Designing an antibody Fv against PilT

The target is the twitching motility protein PilT from Streptomyces, possibly a single domain of it: MTAHVVYDSGALIAVERGSAKFRYLHRTWRAAGITPVVPGPVLAQVWRGGARQYALAEFLKQCRVHVAYTVDDYRRAGWMLGHADLPNKQRPDAVDALVVLTAVLHHTDTVVTSDPADVAACAATLDWKLDPVVV

The starting antibody has a heavy chain (HC) and a light chain (LC): VH: EVQLLESGGGLVQPGGSLRLSCAASGLTISDYDMTWVRQAPGKGLEWVSGISPGSGSTYYADSVKGRFTISRDNSKNTLYLQMNSLRAEDTAVYYCAKFGIYSNGRGYWGQGTLVTVSS VL: DIQMTQSPSSLSASVGDRVTITCRSSQGILDYVAWYQQKPEKAPQSLIYAAKYLQSGVPSRFSGSGSGTDFTLTISNLQPEDFATYYCQQLYNPPHTFGGGTKVEIK

The two are predicted to dock like this:
């Protein structure tokens, strides 16, 4: 049993739109003692500071927001972007790489995302097989 | 359980050709960087060739470039090394291997197959 | 190509000793280093990945450290079964070169 799962922006957006599916998954993981991790860059993608985000703010209290990246962590992210292989025109971005790195740092293969192809391509560069949960 | 099983080694004359096979079970080879590594008698390990997951980009050590070709057949879950223009210095045990930087699924080595290039 | 300079090429030690094996890369390679153990007439086996993490089933007397260019494998409390040759490998860019190996002999 993994001790963590990682939430991408798609997971946080699912909170804001009131997704019953994601709410059920989140509760199930919490009941199993799993601590969800939100990478700090993911929070930056979603947070706008309006009053409508009160529910997101309360949700984040149930998560660990990971902000402690080293310079070498950012170099690993850049290395992943340079080595990721996707068909045609898709390109993962720096946040996708940091999401994958956060999963590696927390020793989990579970990432909640709306864009599984980009995170999977980044993870493959590190030989990290993800089990993405698509929202 | 993961197994990598090499075959196709043997005795061959200089200038000859051999094709090595690595039959995999317990992992899907197209998901991983797959590698051939060789070890000449009494010598260290030498990385020979690799093939990336997905698109299947291929890479070669300078010592074999232009003579060896790595490939895979995903329907048979088998990795190949076509060795042409063989030289005495290609004499080695050849290993099939799966490596990874963080390797949450472990690294694996086959048992090796011996190639002897001799007159 | 990235060169991996491994030292020493051989060493002799007694059961219970602490031994240290080093690898130096010709450029910065982050922590993208693996270590392998090879016993005579056997295939190599994985010991360490990402410079410092033990593969499953590897005894805790093995440890790895380093980042950038300088990497170390340490065996504490050397045991008779640790007689073997040890290799480092960089996984930063192809060709994924190995160090020259270190033969550890038990006195």
């Amino acid at each position: 049993m993994t001790a963590h799962v990682v939430y991408d922006s798609g997971a946080l957006i699912a909170v804001e739109r009131g997704s019953a599916k994601f709410r059920y998954l989140h509760r199930t993981w919490r009941a199993a003692g799993i601590t969800p991790v939100v990478p700090g860059p993911v929070l930056a993608q979603v947070w706008r500071g309006g009053a409508r985000q009160y529910a997101l703010a309360e949700f984040l209290k149930q998560c660990r927001v990971h902000v402690a990246y080293t310079v070498d962590d950012y170099r690993r992210a850049g290395w992943m972007l340079g080595h990721a292989d996707l068909p045609n025109k898709q390109r993962p971005d720096a946040v996708d790489a940091l999401v994958v790195l956060t999963a590696v740092l927390h020793h989990t293969d579970t990432v909640v995302t709306s864009d599984p192809a980009d995170v999977a391509a980044c993870a493959a560069t590190l030989d990290w097989k993800l089990d993405p949960v698509v929202v | 359980e993961v197994q990598l099983l090499e075959s196709g080694g043997g005795l061959v004359q200089p200038g000859g050709s051999l094709r090595l096979s690595c039959a995999a079970s317990g992992l899907t080879i197209s998901d991983y960087d797959m590698t051939w590594v060789r070890q000449a008698p009494g010598k260290g390990l030498e990385w020979v060739s690799g093939i990336s997951p997905g698109s299947g980009s291929t890479y070669y050590a300078d010592s074999v470039k232009g003579r060896f070709t790595i490939s895979r057949d995903n329907s048979k879950n088998t990795l190949y090394l076509q060795m042409n223009s063989l030289r005495a210095e290609d004499t080695a045990v050849y290993y099939c291997a799966k490596f990874g930087i963080y390797s949450n699924g472990r690294g694996y080595w086959g048992q090796g197959t011996l190639v002897t290039v001799s007159s | 190509d990235i060169q991996m300079t491994q030292s020493p090429s051989s060493l002799s030690a007694s059961v219970g000793d602490r031994v240290t094996i080093t690898c130096r890369s010709s450029q910065g390679i982050l922590d993208y280093v693996a270590w392998y153990q090879q016993k005579p007439e056997k295939a190599p086996q994985s010991l360490i990945y990402a410079a410092k993490y033990l593969q499953s089933g590897v005894p805790s007397r093995f440890s790895g450290s380093g980042s950038g260019t300088d990497f170390t494998l340490t065996i504490s409390n050397l045991q008779p079964e640790d007689f073997a040759t040890y290799y480092c490998q960089q996984l930063y860019n192809p060709p994924h070169t190995f160090g020259g190996g270190t033969k550890v002999e038990i006195k």

Residues are numbered sequentially along each chain. Every structure and every effect on binding here comes from computation, not experiment.

The site combines helical target residues, including R76, W79, H83, V104 and L126, with loop residues D85 and D127 to K129. HC CDR-H3 lies against L126 to K129, CDR-H2 reaches D85, and the LC covers D72 to H83.

We begin with HC D31->N, F99->I and Y102->L. D31 in CDR-H1 grazes target K129. In CDR-H3, F99 grazes target D127, while Y102 hydrogen-bonds to R76 and the L126 backbone and rests against V104, L126 and W128. Is the predicted effect on affinity positive, negative or null?

Result: strongly negative. No reliable pose emerges. Losing the well-connected tyrosine is a plausible cause, but the three changes cannot be separated.

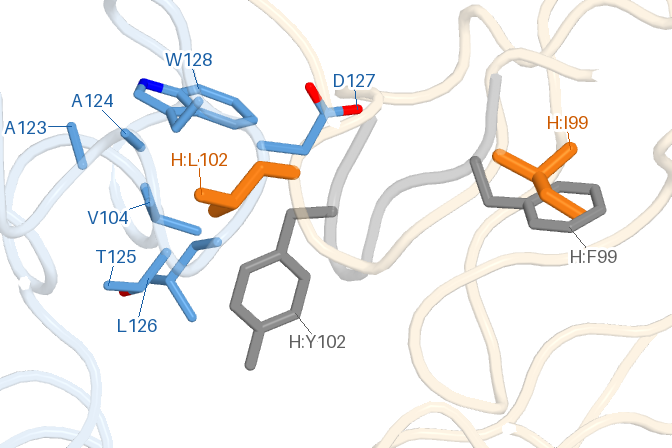
HC Y102->L and F99->I overlaid on the earlier pose near target V104 and A123 to W128, with old side chains gray, new ones orange and target residues blue. In every panel, a dashed line is a polar contact in that particular model; the text counts only contacts that most of the models share.

LC Y32, in CDR-L1, lies against target R76 and W79. With LC Y32->F, does the binder become less sticky?

Result: no, it is predicted to be stickier, and this mutant becomes the current lead. Phenylalanine keeps both contacts, and HC Y32 now meets target D127. The hydroxyl had no evident partner, so removing it may make the ring cheaper to bury.

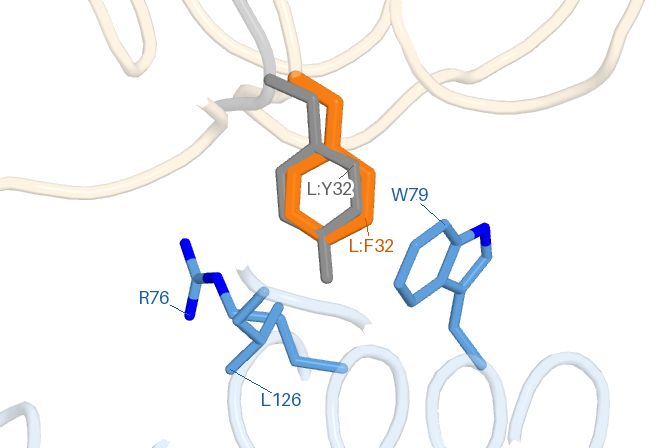
LC Y32->F with target R76, W79 and L126.

Consider HC F99->G, I101->G and N104->Y, all in CDR-H3. F99 skims target D127, I101 sits against W79 and L126, and N104 contacts W128 and the K129 backbone. Is this mutant predicted to bind more strongly?

Result: no, more weakly. Y104 reaches target V104, H107 and W128, but G101 holds no stable contact. Losing a hydrophobic side chain and loosening the loop with glycines may outweigh the added ring.

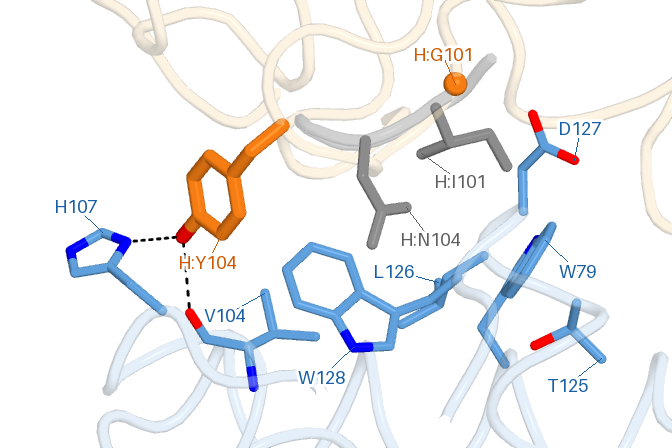
HC N104->Y and I101->G with target W79, V104, H107 and T125 to W128.

Now take HC G54->P and N104->S with LC L91->Y. G54 in CDR-H2 has no stable contact, N104 meets target W128 and K129, and L91 in CDR-L3 brushes W79. How would you characterise the outcome?

Result: severely impaired predicted binding, without a trustworthy pose. Proline could strain its loop, or tyrosine could crowd the interface, but neither is tested alone.

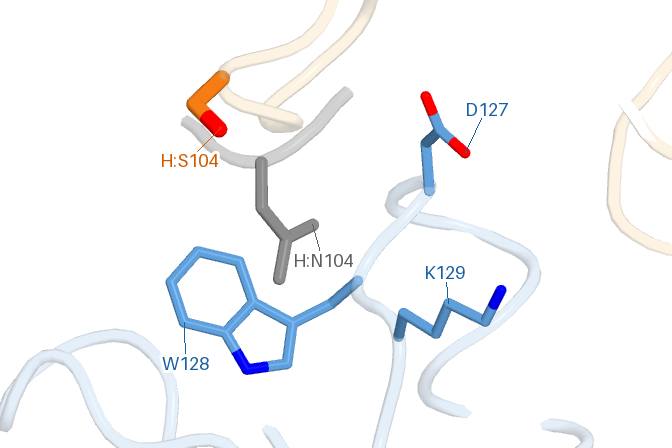
HC N104->S with target D127, W128 and K129.

Next come HC S55->A, G56->K and F99->R. In CDR-H2, S55 hydrogen-bonds to target D85 and G56 just reaches it, while F99 grazes D127. Which way does predicted affinity move, if at all?

Result: up, and this becomes the current lead. R99 forms a salt bridge with target D127, as HC K98 loses its own, and hydrogen-bonds to the T125 backbone. K56 rests against D85, A55 gives up the hydrogen bond, and HC I101 gains a backbone bond to D127. Positive charges beside two aspartates probably help, though the credit belongs to the set.

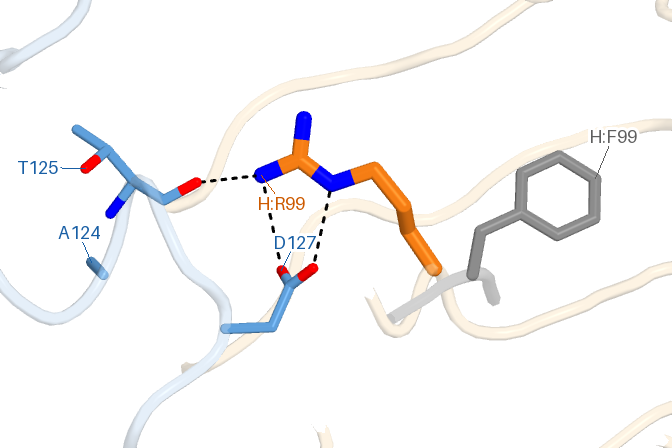
HC F99->R with target A124, T125 and D127.

Try HC P53->G, R99->K and I101->N. P53 in CDR-H2 brushes target D85 and A124, R99 holds T125 and D127, and I101 contacts W79, L126 and D127. Does the binder lose stickiness?

Result: yes, a great deal, by prediction. G53 loses contact, K99 hardly reaches D127, and N101 bonds to the D127 backbone but leaves W79 and L126. HC Y102 also loses its bonds to R76 and L126. Keeping the charge at 99 does not preserve the network in this combination.

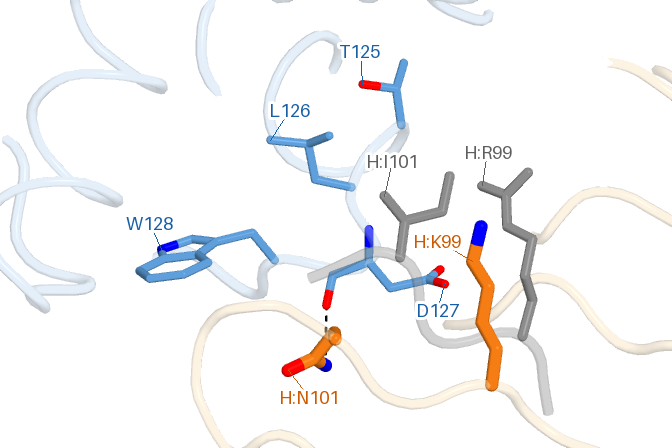
HC I101->N and R99->K near target T125 to W128, with the old binder overlaid on the new pose.

Suppose we make HC Y102->L and N104->Q with LC Y53->D. Y102 contacts target R76, V104 and L126, N104 leans on W128, and Y53 in CDR-L2 skims H107. Should we expect stronger binding?

Result: no, it is predicted to be much weaker. Q104 adds hydrogen bonds to target D109 and the K129 backbone, while D53 loses contact. L102 keeps V104 and L126 but loses its hydrogen bonds, and HC I101 leaves W79. New bonds at the edge seem unable to repay losses at the centre.

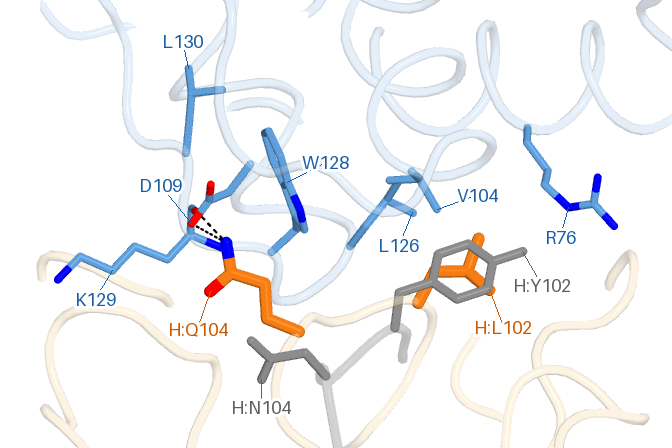
HC Y102->L and N104->Q with target R76, V104, D109, L126 and W128 to L130.

Here are HC A55->S and R99->L with LC F32->Y. A55 grazes target D85, R99 grips T125 and D127, and F32 now touches L126 as well as R76 and W79. What becomes of binding?

Result: it is impaired in the model. S55 does not recover its hydrogen bond, L99 only brushes D127, and LC Y32 misses L126. HC K98 regains its salt bridge with D127, apparently without making up the loss.

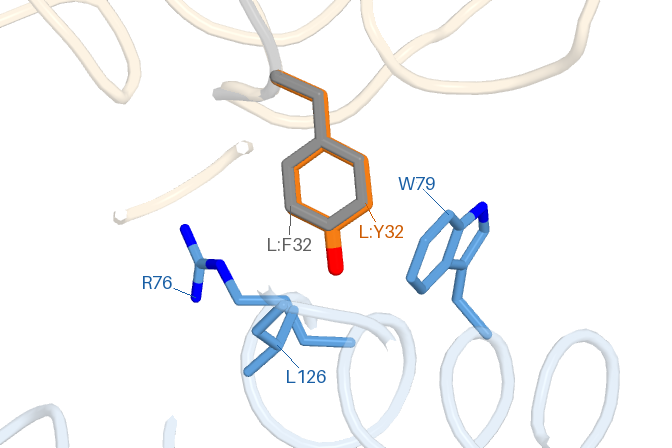
LC F32->Y with target R76, W79 and L126.

HC G54 now lightly touches target D85. Is the predicted effect of HC G54->R positive, negative or null?

Result: essentially null, so the current lead stays. Arginine makes a salt bridge and hydrogen bonds with D85 and lies against L86 and P87. These contacts do not explain the flat outcome; perhaps ordering and desolvating the long side chain cancels the gain.

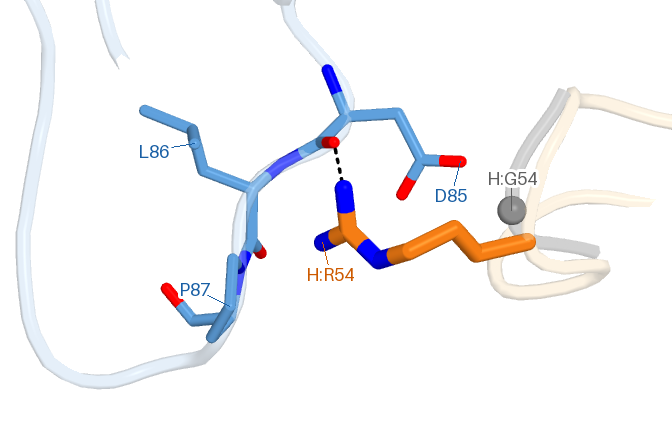
HC G54->R with target D85, L86 and P87.

LC D31, in CDR-L1, forms a salt bridge with target R76. Does LC D31->R make the binder less sticky?

Result: yes, far less in the prediction, and no dependable pose is found. This lone change swaps an attractive pair for facing positive charges, so repulsion is the likely reason.

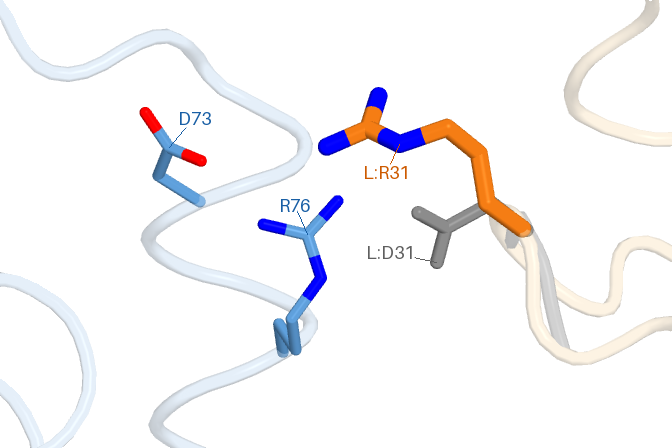
LC D31->R overlaid on the earlier pose beside target D73 and R76.

Turn to HC K56->G and R99->P with LC F32->Y. K56 rests on target D85, R99 holds T125 and D127, and F32 meets R76, W79 and L126. Is tighter binding predicted?

Result: no, weaker. The pose shifts, taking LC Y32 to target R64 and H106 and HC G56 to the edge of A31, while P99 has no stable contact. Removing both positive charges may help unseat the antibody.

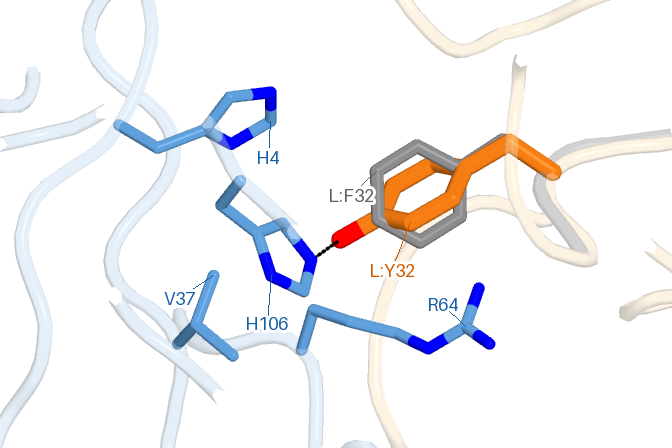
LC F32->Y near target H4, V37, R64 and H106, with the old binder overlaid on the new pose.

HC Y102 hydrogen-bonds to target R76 and the L126 backbone and lies against V104. How would you describe the outcome of HC Y102->A alone?

Result: impaired predicted binding. Alanine touches only target W128, and HC I101 loses W79 and its backbone bond to D127. The tyrosine seems to position its neighbour as well as fill space.

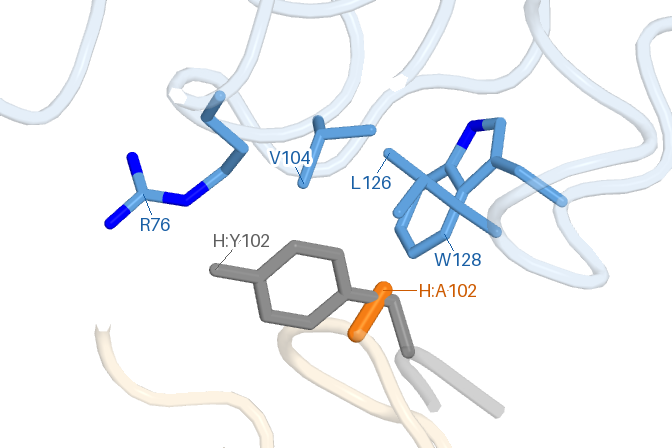
HC Y102->A with target R76, V104, L126 and W128.

LC N93, in CDR-L3, hydrogen-bonds to target H83. Does LC N93->K raise predicted affinity, lower it or leave it alone?

Result: it lowers it. Lysine finds no lasting partner, and LC L30 loses target D72. The short amide probably suits the distance to the histidine better.

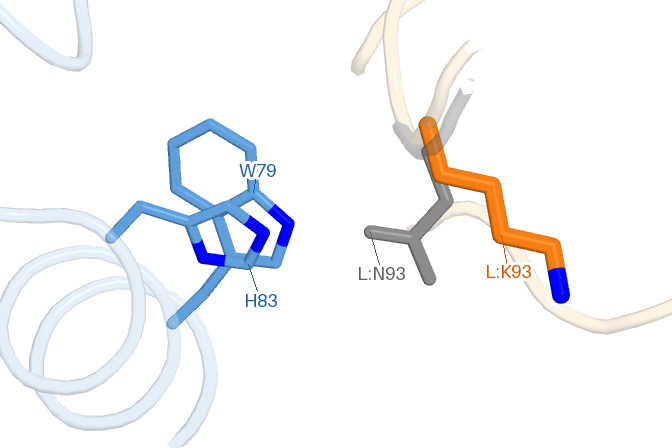
LC N93->K with target W79 and H83.

Return to HC Y102, set among target R76, V104 and L126. With HC Y102->W, is the binder less sticky?

Result: yes, according to the model. Tryptophan keeps those neighbours and adds target L101, but both hydrogen bonds disappear and LC F32 loses L126. Extra bulk apparently cannot replace tyrosine's fit and bonding.

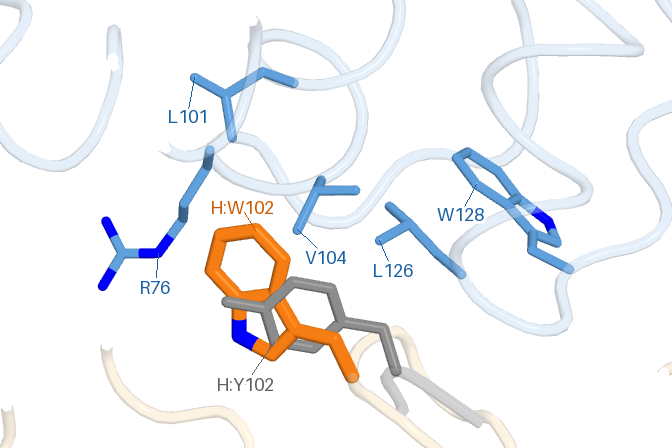
HC Y102->W with target R76, L101, V104, L126 and W128.

Consider HC P53->L and R99->Y with LC L30->I. P53 skims target D85 and A124, R99 binds T125 and D127, and L30 in CDR-L1 lies along D72, R75 and R76. Is this mutant expected to bind more strongly?

Result: no, far more weakly. I30 keeps leucine's contacts and L53 settles against A124, but Y99 only grazes D127, and HC I101 loses its bond there. The missing arginine is a suspect, though not isolated.

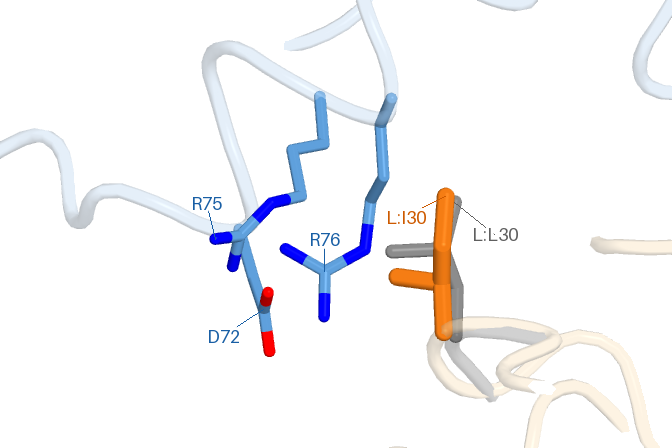
LC L30->I with target D72, R75 and R76.

Take HC Y32->H and R99->W with LC N93->K. Y32 in CDR-H1 brushes target D127 and K129, R99 holds T125 and D127, and N93 bonds to H83. How does binding fare?

Result: it is greatly impaired in the prediction. H32 hydrogen-bonds to D127 and HC K98 regains its salt bridge, but W99 makes little contact and K93 lets go of H83. The LC change is unfavourable alone, and losing arginine probably compounds it.

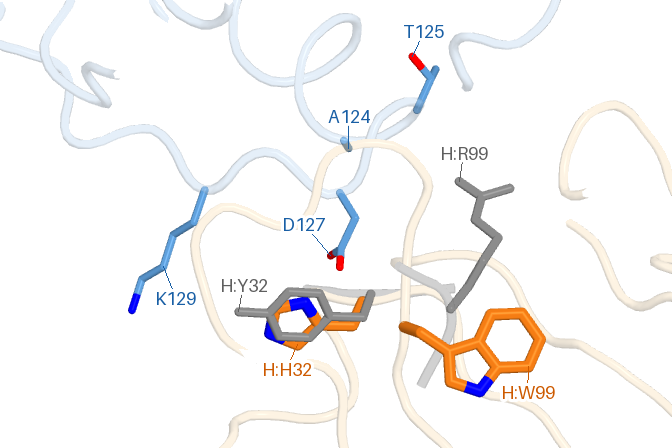
HC R99->W and Y32->H with target A124, T125, D127 and K129.

The best design carries LC Y32->F and HC S55->A, G56->K and F99->R. It is predicted to bind far better than the start, with a confidently modelled interface: VH: EVQLLESGGGLVQPGGSLRLSCAASGLTISDYDMTWVRQAPGKGLEWVSGISPGAKSTYYADSVKGRFTISRDNSKNTLYLQMNSLRAEDTAVYYCAKRGIYSNGRGYWGQGTLVTVSS VL: DIQMTQSPSSLSASVGDRVTITCRSSQGILDFVAWYQQKPEKAPQSLIYAAKYLQSGVPSRFSGSGSGTDFTLTISNLQPEDFATYYCQQLYNPPHTFGGGTKVEIK

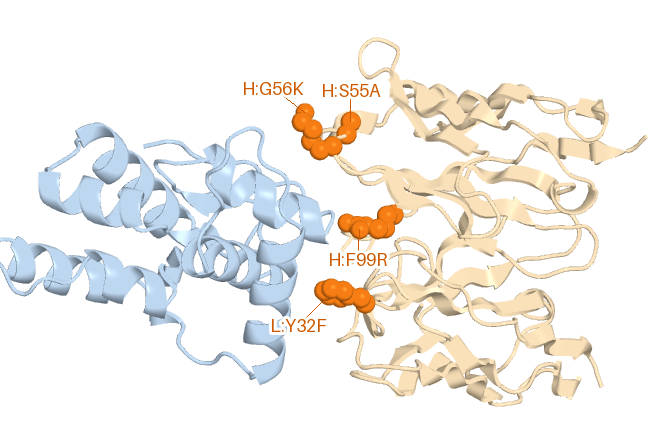
The final complex, with the target pale blue, the binder pale orange and side chains that differ from the start as orange spheres.

So what does this target want? The predictions favour an acidic side chain at LC 31 facing target R76, and tyrosine at HC 102, bonding to R76 and the L126 backbone. Around target W79 and L126 they favour nonpolar side chains, with phenylalanine at LC 32 and, on less direct evidence, isoleucine at HC 101. Target H83 is better served by asparagine than lysine at LC 93.

They also favour arginine at HC 99 against target T125 and D127, together with lysine at HC 56 near D85. Every mutant that replaces that arginine fares worse, though each carries other changes too. LC L30 and Y92 and HC D31 and N104 complete the modelled interface.

The predictions argue against a positive charge at LC 31, against shrinking or enlarging HC Y102, and against trading central contacts for peripheral ones. As HC G54->R shows, more contacts need not mean better predicted binding.